Substitutions in a minibinder against a phage gp6-like head-tail connector protein

A phenylalanine on one of the target's helices, approached by side chains from all three helices of the binder, is the landmark of this site. The target is a phage gp6-like head-tail connector protein from Aerococcaceae, possibly a single domain of it, and the binder has 93 residues. Every structure and binding effect described here is calculated, and none is measured.

Target sequence: MNYLTPIINAKQIAESQRYGEQELPFIERLVLGAQALLYNAGAFIPDNPLCKVVVEMIVAHWLENRDSMNFDMKNVYNLPIAIRAQISSLQFFCELEKGDPS

Starting binder: SRRLRELQREALKIQREDMKKQYKIALKRASEKAREKLQKKFDVVLDILRDVDNDEEEEEIIQELVRELMEIVQEDEEEQAEKKEEEEEEEEQ

Modelled complex:
Amino acid sequence: MNYLTPIINAKQIAESQRYGEQELPFIERLVLGAQALLYNAGAFIPDNPLCKVVVEMIVAHWLENRDSMNFDMKNVYNLPIAIRAQISSLQFFCELEKGDPS
Amino acid sequence: SRRLRELQREALKIQREDMKKQYKIALKRASEKAREKLQKKFDVVLDILRDVDNDEEEEEIIQELVRELMEIVQEDEEEQAEKKEEEEEEEEQ
Repeated sequence: MNYLTPIINAKQIAESQRYGEQELPFIERLVLGAQALLYNAGAFIPDNPLCKVVVEMIVAHWLENRDSMNFDMKNVYNLPIAIRAQISSLQFFCELEKGDPS
Repeated sequence: SRRLRELQREALKIQREDMKKQYKIALKRASEKAREKLQKKFDVVLDILRDVDNDEEEEEIIQELVRELMEIVQEDEEEQAEKKEEEEEEEEQ
């Protein structure tokens, strides 16, 4: 479980949301920030498709609300409910995976 | 934005499929005591997740139900782990 390695491609995010290459370092930081937030919440599952979508949703949220990342990182409950509901599911899935050896 | 809405719909579909998988796993590992509680709550969650256009109130209900599911599983697994720990201590004696 290495949350310091991006699980989604920042370049694809930039292309899909029409950001330039000059924004790539910022988007990369947002991806890692979202992954750290999920890891600290017990919700980071790097090979899980839902986890990848949630990281992209958080990044999209922060790109549209550039001042909210600092606030959201203090408390996962500051994120929109649509994202928080998914995080709750990832927390549950992560708990169940602890009982599944390799 | 349009991208965010697309992501939300995709997430709901994946969430439902993952919940169905985790439902089977959770029931298989559950003690008899916990099984009925889990079945009832899973059925409600999966029913709500059949719609991809849930409103905020439904999303809040999902969040709370999933939290309750996790508590049931954690308590059940802690009880099972305590029994296993006791068995290991007896074997060491």

The phenylalanine is the target's Phe92, which lies near Phe93 and Leu96. The binder's first helix runs from the target's Glu64, past Met57, Val53 and Leu50, to this cluster, while its third helix follows the target from Ile81 to Glu95. Each candidate is built from, and compared with, the best design so far, called the incumbent. Substitutions always refer to the binder.

1. The first candidate carries E77K, Q80R and K84R, at third-helix positions that have no steady contact with the target. The result is a predicted gain, and all three are kept. Lys77 forms a salt bridge with the target's Glu95 and a hydrogen bond to its backbone, Arg80 pairs with the target's Asp100, and the binder's Arg84 only grazes Pro101. Positive charge probably suits this acidic end of the site.

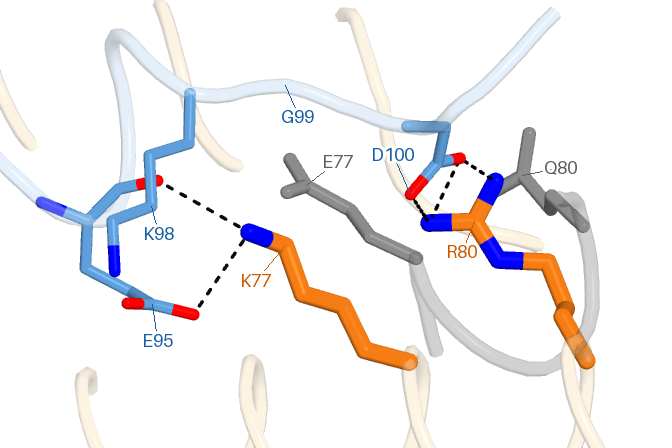
E77K and Q80R near the target's Glu95 and Asp100, with old side chains in gray, new ones in orange and target residues in blue. Throughout, dashed lines are the polar contacts of just the one model drawn; a bond that most other predictions lack is treated as absent in the text.

2. R3W, A11V and A26G alter the first helix. Arg3 lies against the target's Gln17 and forms a salt bridge with its Glu56, Ala11 rests on Gln86, and Ala26 brushes Leu96. Predicted binding is much weaker. Trp3 spreads over the target's Ile13, Ala60 and Leu63, and Val11 adds Leu50 and Val53. The extra contact may not repay the lost charge pair, and glycine may loosen the helix.

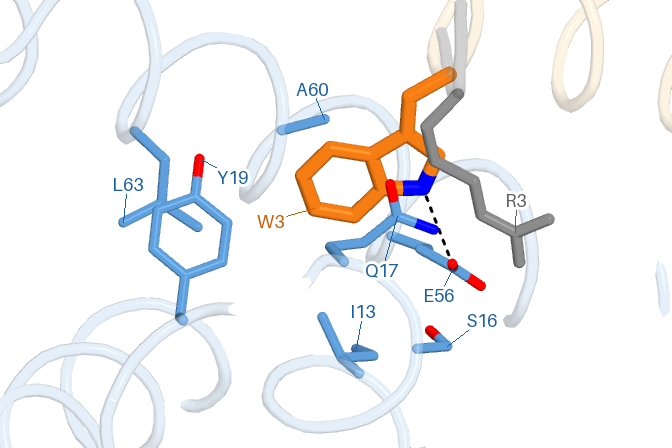
R3W among the target's Ile13, Gln17, Glu56, Ala60 and Leu63.

3. Ser1 hydrogen-bonds to the target's Glu64, and Leu4 sits on its Met57. Replacing them through S1Y and L4F is disfavored by the calculation. Tyr1 holds Glu64 through its backbone, and Phe4 reaches the target's Ala82 and Ile83 as well as Met57. These contacts offer no clear explanation for the loss.

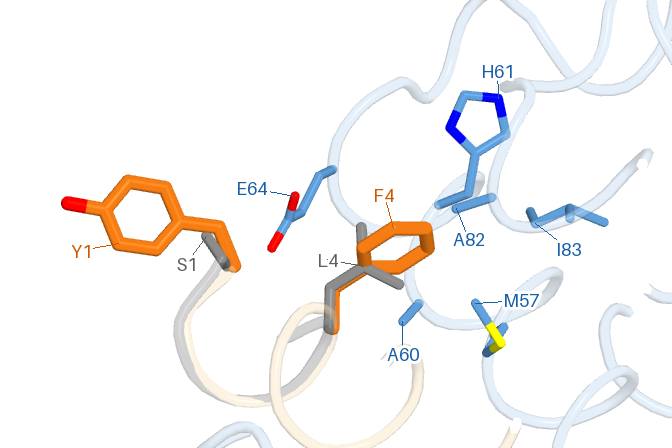
L4F and S1Y beside the target's Met57, Glu64, Ala82 and Ile83.

4. Q8Y, Q15E and Q74E replace three glutamines. Gln8 and Gln74 make only faint contact, the former with the target's Met57 and Ala82 and the latter with Glu95, while Gln15 touches Leu50 and hydrogen-bonds to Gln86. A large predicted loss follows. Tyr8 settles on Met57 and Ala82, and Glu15 bonds to Gln86 and Ser89, but Glu74 has no steady partner and the binder's Lys77 loses its salt bridge. Adding negative charge to face an acidic target may be the cost.

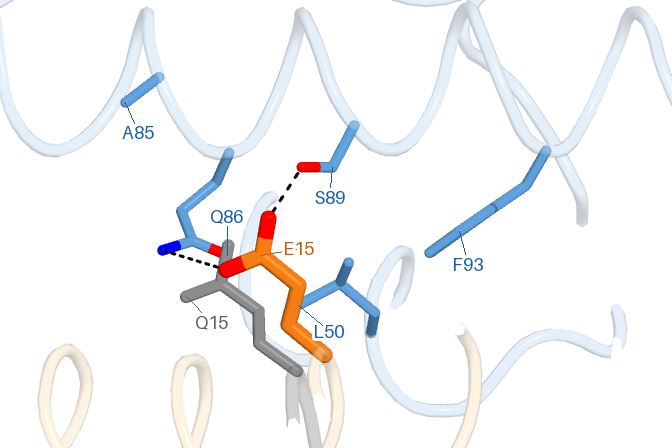
Q15E with the target's Leu50, Gln86 and Ser89.

5. Arg29 hydrogen-bonds to the backbone of the target's Leu96, and Leu69 rests on Phe92. With R29H and L69I, the binder is much less likely to bind, by the model. His29 makes no lasting contact, and the bridge from Lys77 to the target's Glu95 disappears. Ile69 still meets Phe92, though its branching near the backbone could fit less well there. Neither substitution can be singled out.

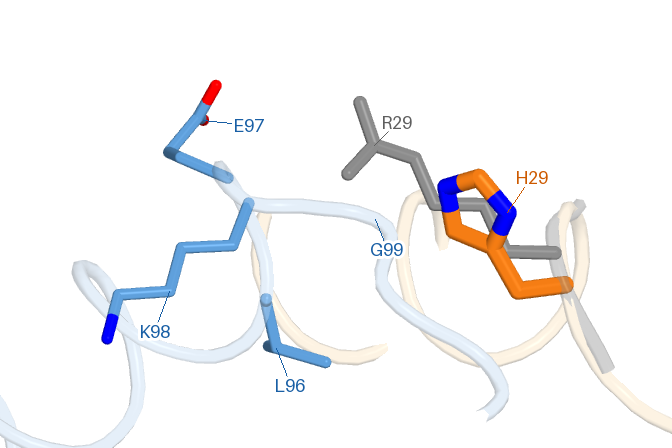
R29H near the target's Leu96 and Gly99.

6. R3H, L7N and Q63T come next. Arg3 pairs with the target's Glu56, Leu7 covers Val53, Glu56 and Met57, and Gln63 lies on Ala85. The set is predicted to be very harmful. His3 keeps only the target's Gln17, Asn7 keeps only Met57, and Thr63 skims the surface. The likely causes are the missing salt bridge and a polar amide placed on a largely nonpolar patch.

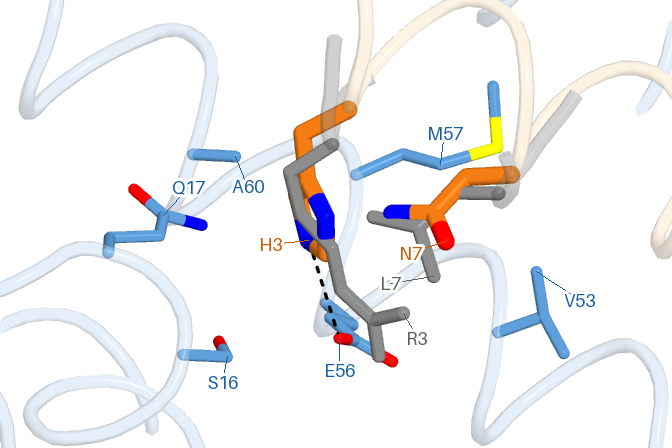
L7N and R3H facing the target's Gln17, Val53, Glu56 and Met57.

7. Q15M and E59I replace Gln15, which touches the target's Leu50 and hydrogen-bonds to Gln86, and Glu59, which just reaches Ala82. Predicted binding is stronger, and this candidate becomes the incumbent. Met15 lies across the target's Leu50, Ala85 and Gln86, Ile59 lightly meets Ile81, Ala82 and Ala85, and the binder's Gln63 gains a hydrogen bond to Ser88. Nonpolar side chains seem to suit this stretch, even at the price of the bond to Gln86.

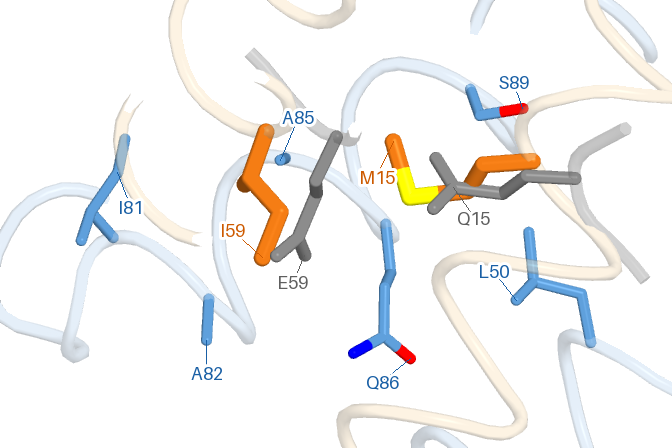
Q15M and E59I with the target's Leu50, Ile81, Ala85 and Gln86.

8. This candidate combines I14L, Q22Y and R67E. Ile14 sits on the target's Pro49 and Leu50; Gln22 hydrogen-bonds to Ser89 and touches Phe92, Phe93 and Leu96; Arg67 has no steady partner. The calculation favors the combination, and it is carried forward. Leu14 extends to the target's Val53, and Tyr22 lies against Phe93 and Leu96 while hydrogen-bonding to Glu97. Glu67 hardly touches Ser88, and Met15 shifts from Leu50 and Ala85 to Ser89. Tyrosine plausibly fits because it offers both a ring for the nonpolar cluster and a hydroxyl for the acid beside it.

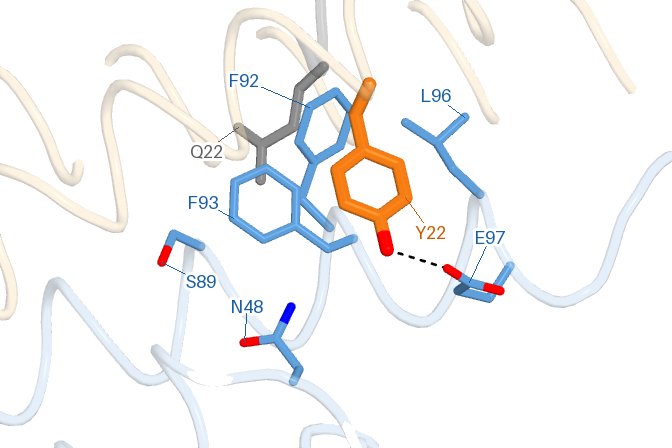
Q22Y beside the target's Phe93, Leu96 and Glu97.

9. L4V, L14R and K77E affect Leu4 on the target's Met57 and Ala60, Leu14 on Pro49, Leu50 and Val53, and the bridge from Lys77 to Glu95. The outcome is a predicted loss. Val4 leaves Met57 for the target's His61 and Ile83, Arg14 gives up Val53, and Glu77 sits close to the like-charged Glu95. The binder's Arg80 also loses Asp100. Repulsion and poorer nonpolar cover probably both contribute.

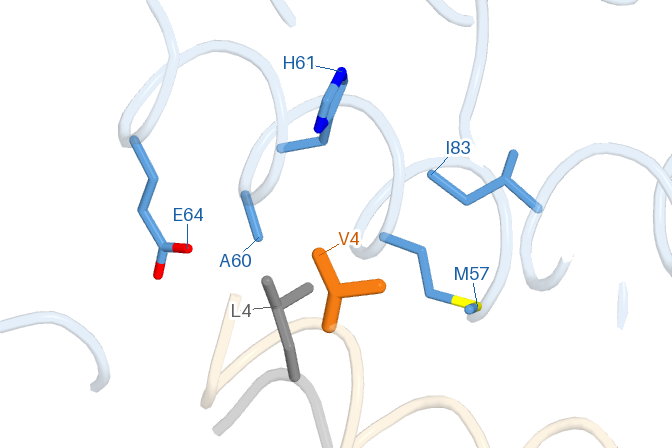
L4V near the target's Met57, Ala60, His61 and Ile83.

10. Ser1 bonds to the target's Glu64, Leu14 covers the patch around Leu50, and Ala26 rests on Leu96. After S1L, L14K and A26H, the model finds binding far less likely. It cannot place the binder with confidence, so no new contacts can be read. A charge on the nonpolar patch is one suspect, as with Arg14, and crowding at position 26 is another.

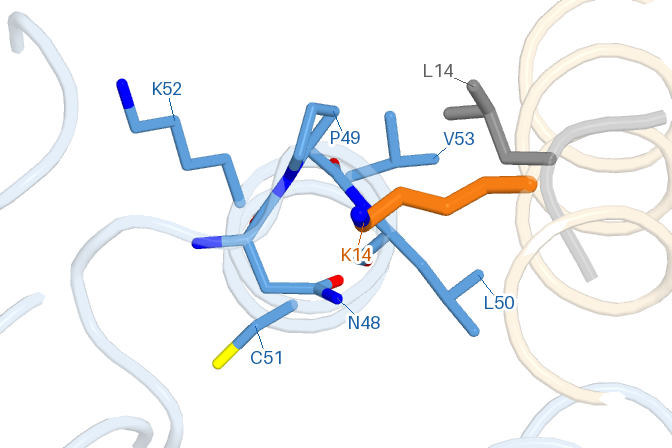
L14K, laid onto the incumbent's pose, beside the target's Pro49, Leu50 and Val53.

11. Y22L and R29K replace Tyr22, which touches the target's Phe93 and Leu96 and bonds to Glu97, and Arg29, which meets Gly99 and the backbone of Leu96. The pair is strongly disfavored by the calculation. Lys29 preserves the backbone hydrogen bond, whereas Leu22 reaches the target's Phe92, Phe93 and Leu96 but cannot bond to Glu97. The missing tyrosine is therefore the likelier cause.

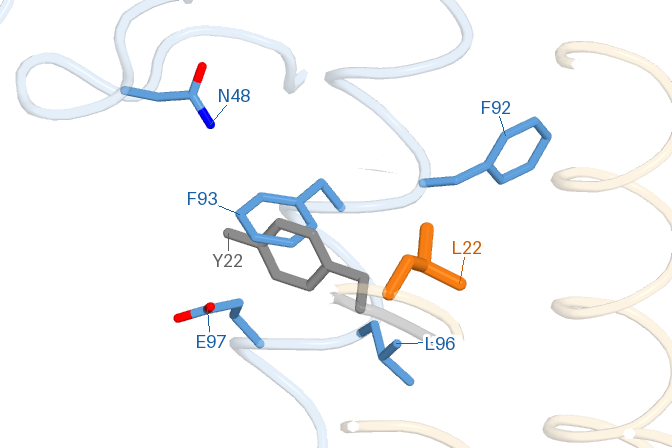
Y22L among the target's Phe92, Phe93, Leu96 and Glu97.

12. E67N, Q74K and R80K alter the third helix, where Glu67 and Gln74 graze the target's Ser88 and Glu95, respectively, and Arg80 pairs with Asp100. The substitutions are predicted to be harmless but bring no advantage, so the incumbent stands. Asn67 remains marginal, Lys74 leans on Glu95, and Lys80 keeps the salt bridge. Either basic side chain appears adequate opposite Asp100.

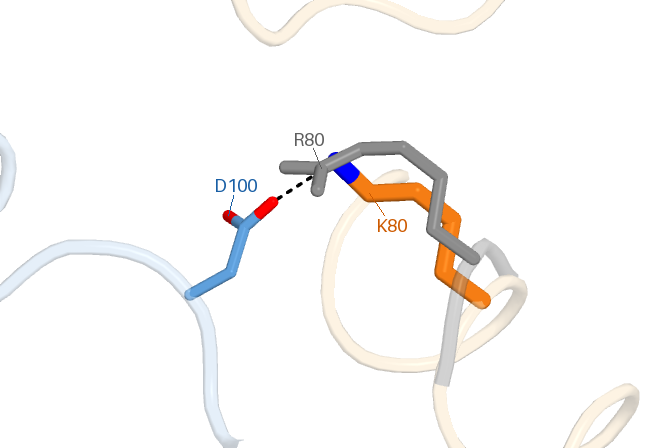
R80K opposite the target's Asp100.

13. R3G, A11K and K21I remove Arg3 from the target's Gln17 and Glu56, Ala11 from Gln86, and Lys21 from the fringe of Glu97. Predicted binding weakens sharply. Gly3 forms no salt bridge, Ile21 finds no steady partner, and Lys11 pushes in against the target's Val53 and Met57. The binder's Ser1, Leu4 and Gln8 each lose a contact, suggesting that the start of the helix is unseated by the bulk at 11, the glycine at 3, or both.

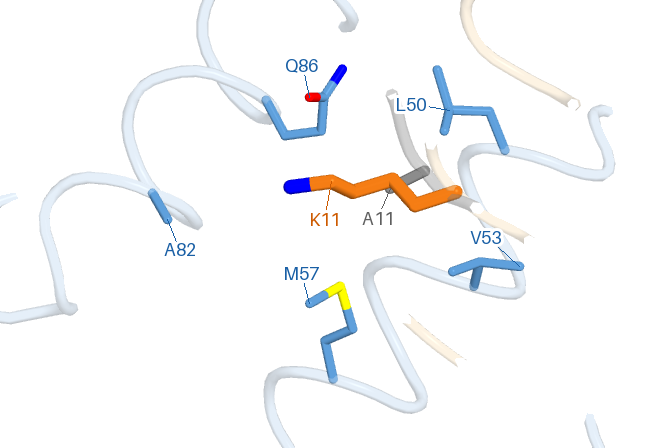
A11K with the target's Val53, Met57 and Gln86.

14. Glu10 lightly touches the target's Val53, Ala11 rests on Gln86, and Arg29 bonds to the backbone of Leu96. E10D, A11S and R29L leave predicted binding essentially unchanged, and they are not adopted. Asp10 loses contact, while Ser11 stays small and hydrogen-bonds to Gln86. Leu29 lies on the target's Gly99 and Asp100, and the binder's Lys28 takes over from Arg80 in pairing with Asp100. The Arg29 hydrogen bond seems dispensable, at least with this rearrangement.

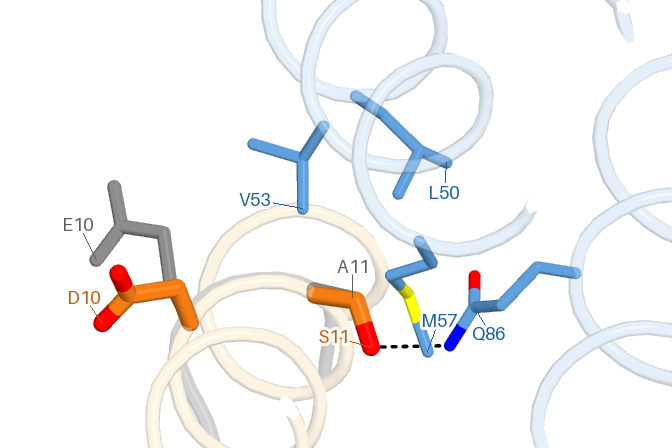
A11S and E10D near the target's Val53 and Gln86.

15. L4H, D18I and A26M replace Leu4 on the target's Met57 and Ala60, Asp18, which bonds to Asn48 and touches Phe93, and Ala26 on Leu96. The predicted loss is large. His4 trades Met57 for a hydrogen bond to the target's Glu64, Ile18 trades Asn48 for Leu50, and Met26 reaches Phe92. The binder's Gln8 and Leu14 both lose contacts, so the new side chains may displace the first helix.

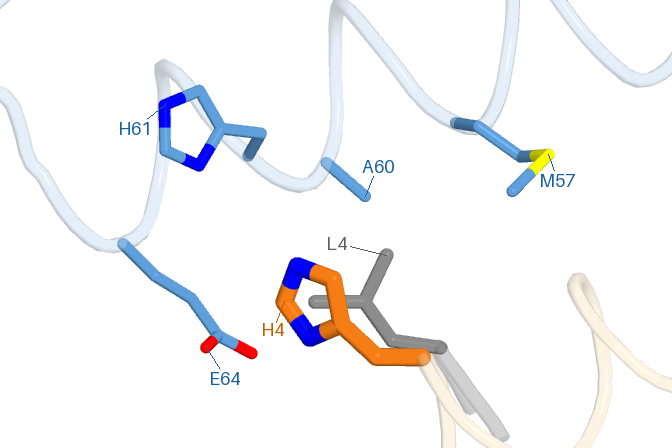
L4H between the target's Met57, Ala60 and Glu64.

16. Y22L returns, now with Q63G and L69M. Tyr22 bonds to the target's Glu97, Gln63 touches Ala85 and bonds to Ser88, and Leu69 lies on Phe92. This candidate is much less likely to bind, by the model. Leu22 keeps to the two target phenylalanines, Gly63 makes only faint contact, and Met69 stays on Phe92. Losing the hydrogen bonds at 22 and 63 is a plausible cause, along with glycine's low helix propensity.

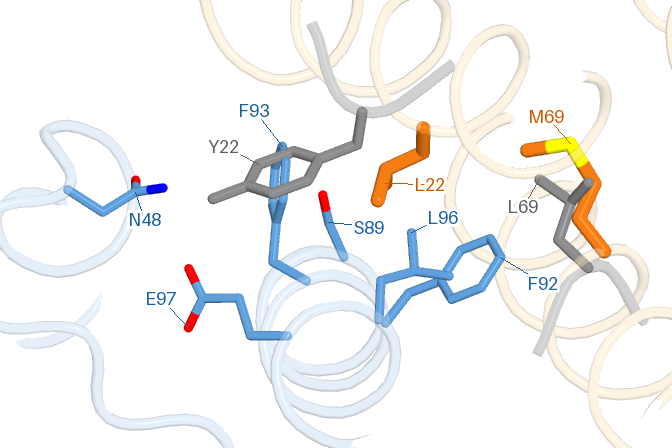
Y22L and L69M around the target's Phe92, Phe93 and Glu97.

17. A26L and R29M replace two residues that meet the target's Leu96, Ala26 by packing and Arg29 by a backbone hydrogen bond. Together they are predicted to be very harmful. Leu26 still touches Leu96, Met29 lies on the target's Gly99 and Pro101, and the binder's Val66, Met70 and Arg80 each lose a contact. Since leucine is tolerated at 29, crowding at 26 is the more plausible explanation.

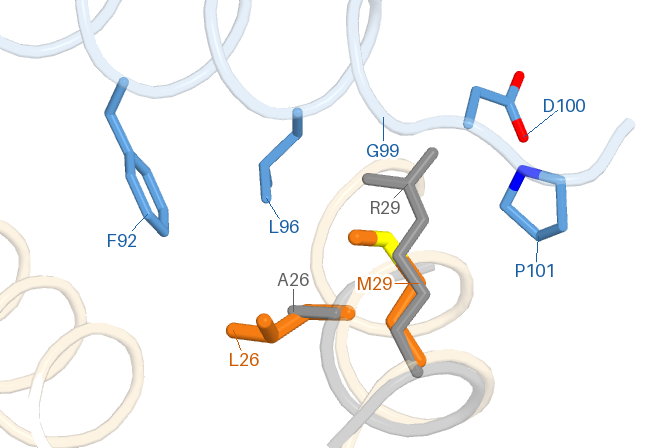
R29M and A26L beside the target's Leu96, Gly99 and Pro101.

18. L4R, M19A and R84K change Leu4 on the target's Met57 and Ala60, Met19 on Phe92 and Phe93, and the binder's Arg84 on Ser102. Predicted binding is weaker. Arg4 leaves its nonpolar partners for a salt bridge with the target's Glu64, Ala19 scarcely reaches Phe93, and Lys84 only brushes Ser102. The new charge pair apparently fails to make up for the lost packing.

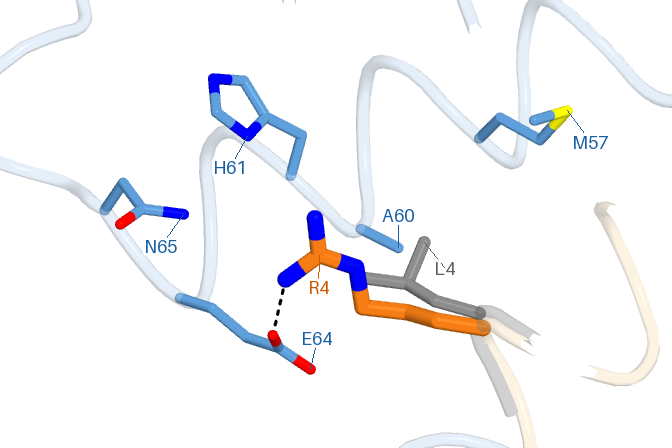
R4 in the L4R substitution, with the target's Met57, Ala60 and Glu64.

19. R29I, E56A and R84P replace the binder's Arg29, bonded to the backbone of the target's Leu96, its Glu56, resting on Ile81, and its Arg84, touching Ser102. The calculation is indifferent to the change, and the incumbent remains. Ala56 and Pro84 make no steady contact, which suggests that these positions contribute little. Ile29 lies on the target's Leu96 and Gly99, and the binder's Lys28 again replaces Arg80 at Asp100.

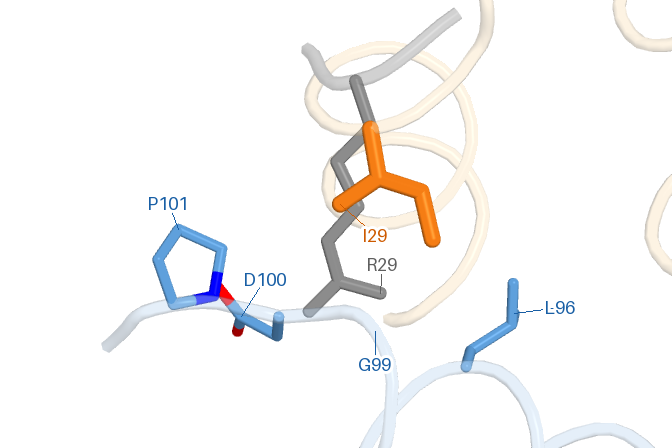
R29I near the target's Leu96, Gly99 and Asp100.

The best design overall is candidate 8, which carries I14L, Q15M, Q22Y, E59I, R67E, E77K, Q80R and K84R. Its predicted binding is much stronger than that of the starting binder, and its interface is modelled with confidence.

Final binder: SRRLRELQREALKLMREDMKKYYKIALKRASEKAREKLQKKFDVVLDILRDVDNDEEEIEIIQELVEELMEIVQEDKEERAEKREEEEEEEEQ

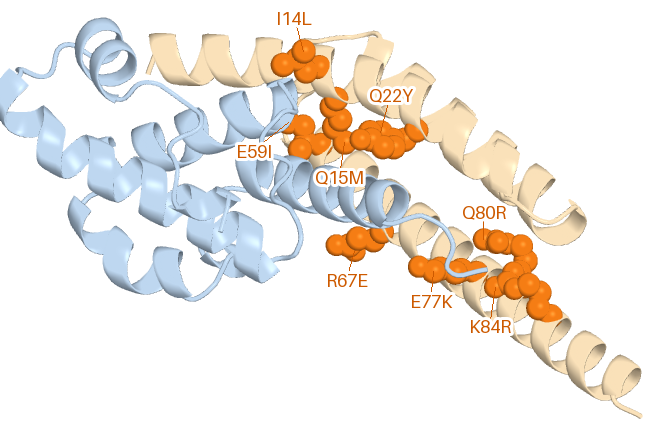
The final complex, with the target in pale blue, the binder in pale orange and the side chains that differ from the start as orange spheres.

Because substitutions always come in groups, what this target wants is inferred from patterns across candidates. The predictions favor a continuous nonpolar face, with the binder's Leu4 and Leu7 over the target's Met57, Leu14 over Leu50 and Val53, and methionine at 15 and isoleucine at 59 nearby. The binder's Met19, Phe42, Val66, Leu69, Met70 and Val73 surround the target's Phe92. Polar anchors accompany this face: tyrosine at 22 for the target's Glu97, aspartate at 18 for Asn48, glutamine at 63 for Ser88, and arginine at 3 for the target's Glu56. The acidic end of the site favors lysine at 77 for Glu95 and a basic residue within reach of Asp100. Binder position 11 does best with alanine or serine and 26 with alanine, while 29, 56, 67 and 84 allow some variety.

The calculations disfavor candidates with polar or charged residues at binder positions 4, 7 and 14, bulk at 11 or 26, acids facing the target's Glu95, or glycine in the contacting helices. Extra contacts alone bring no assured predicted gain, and the favored designs match each part of the site in both size and charge.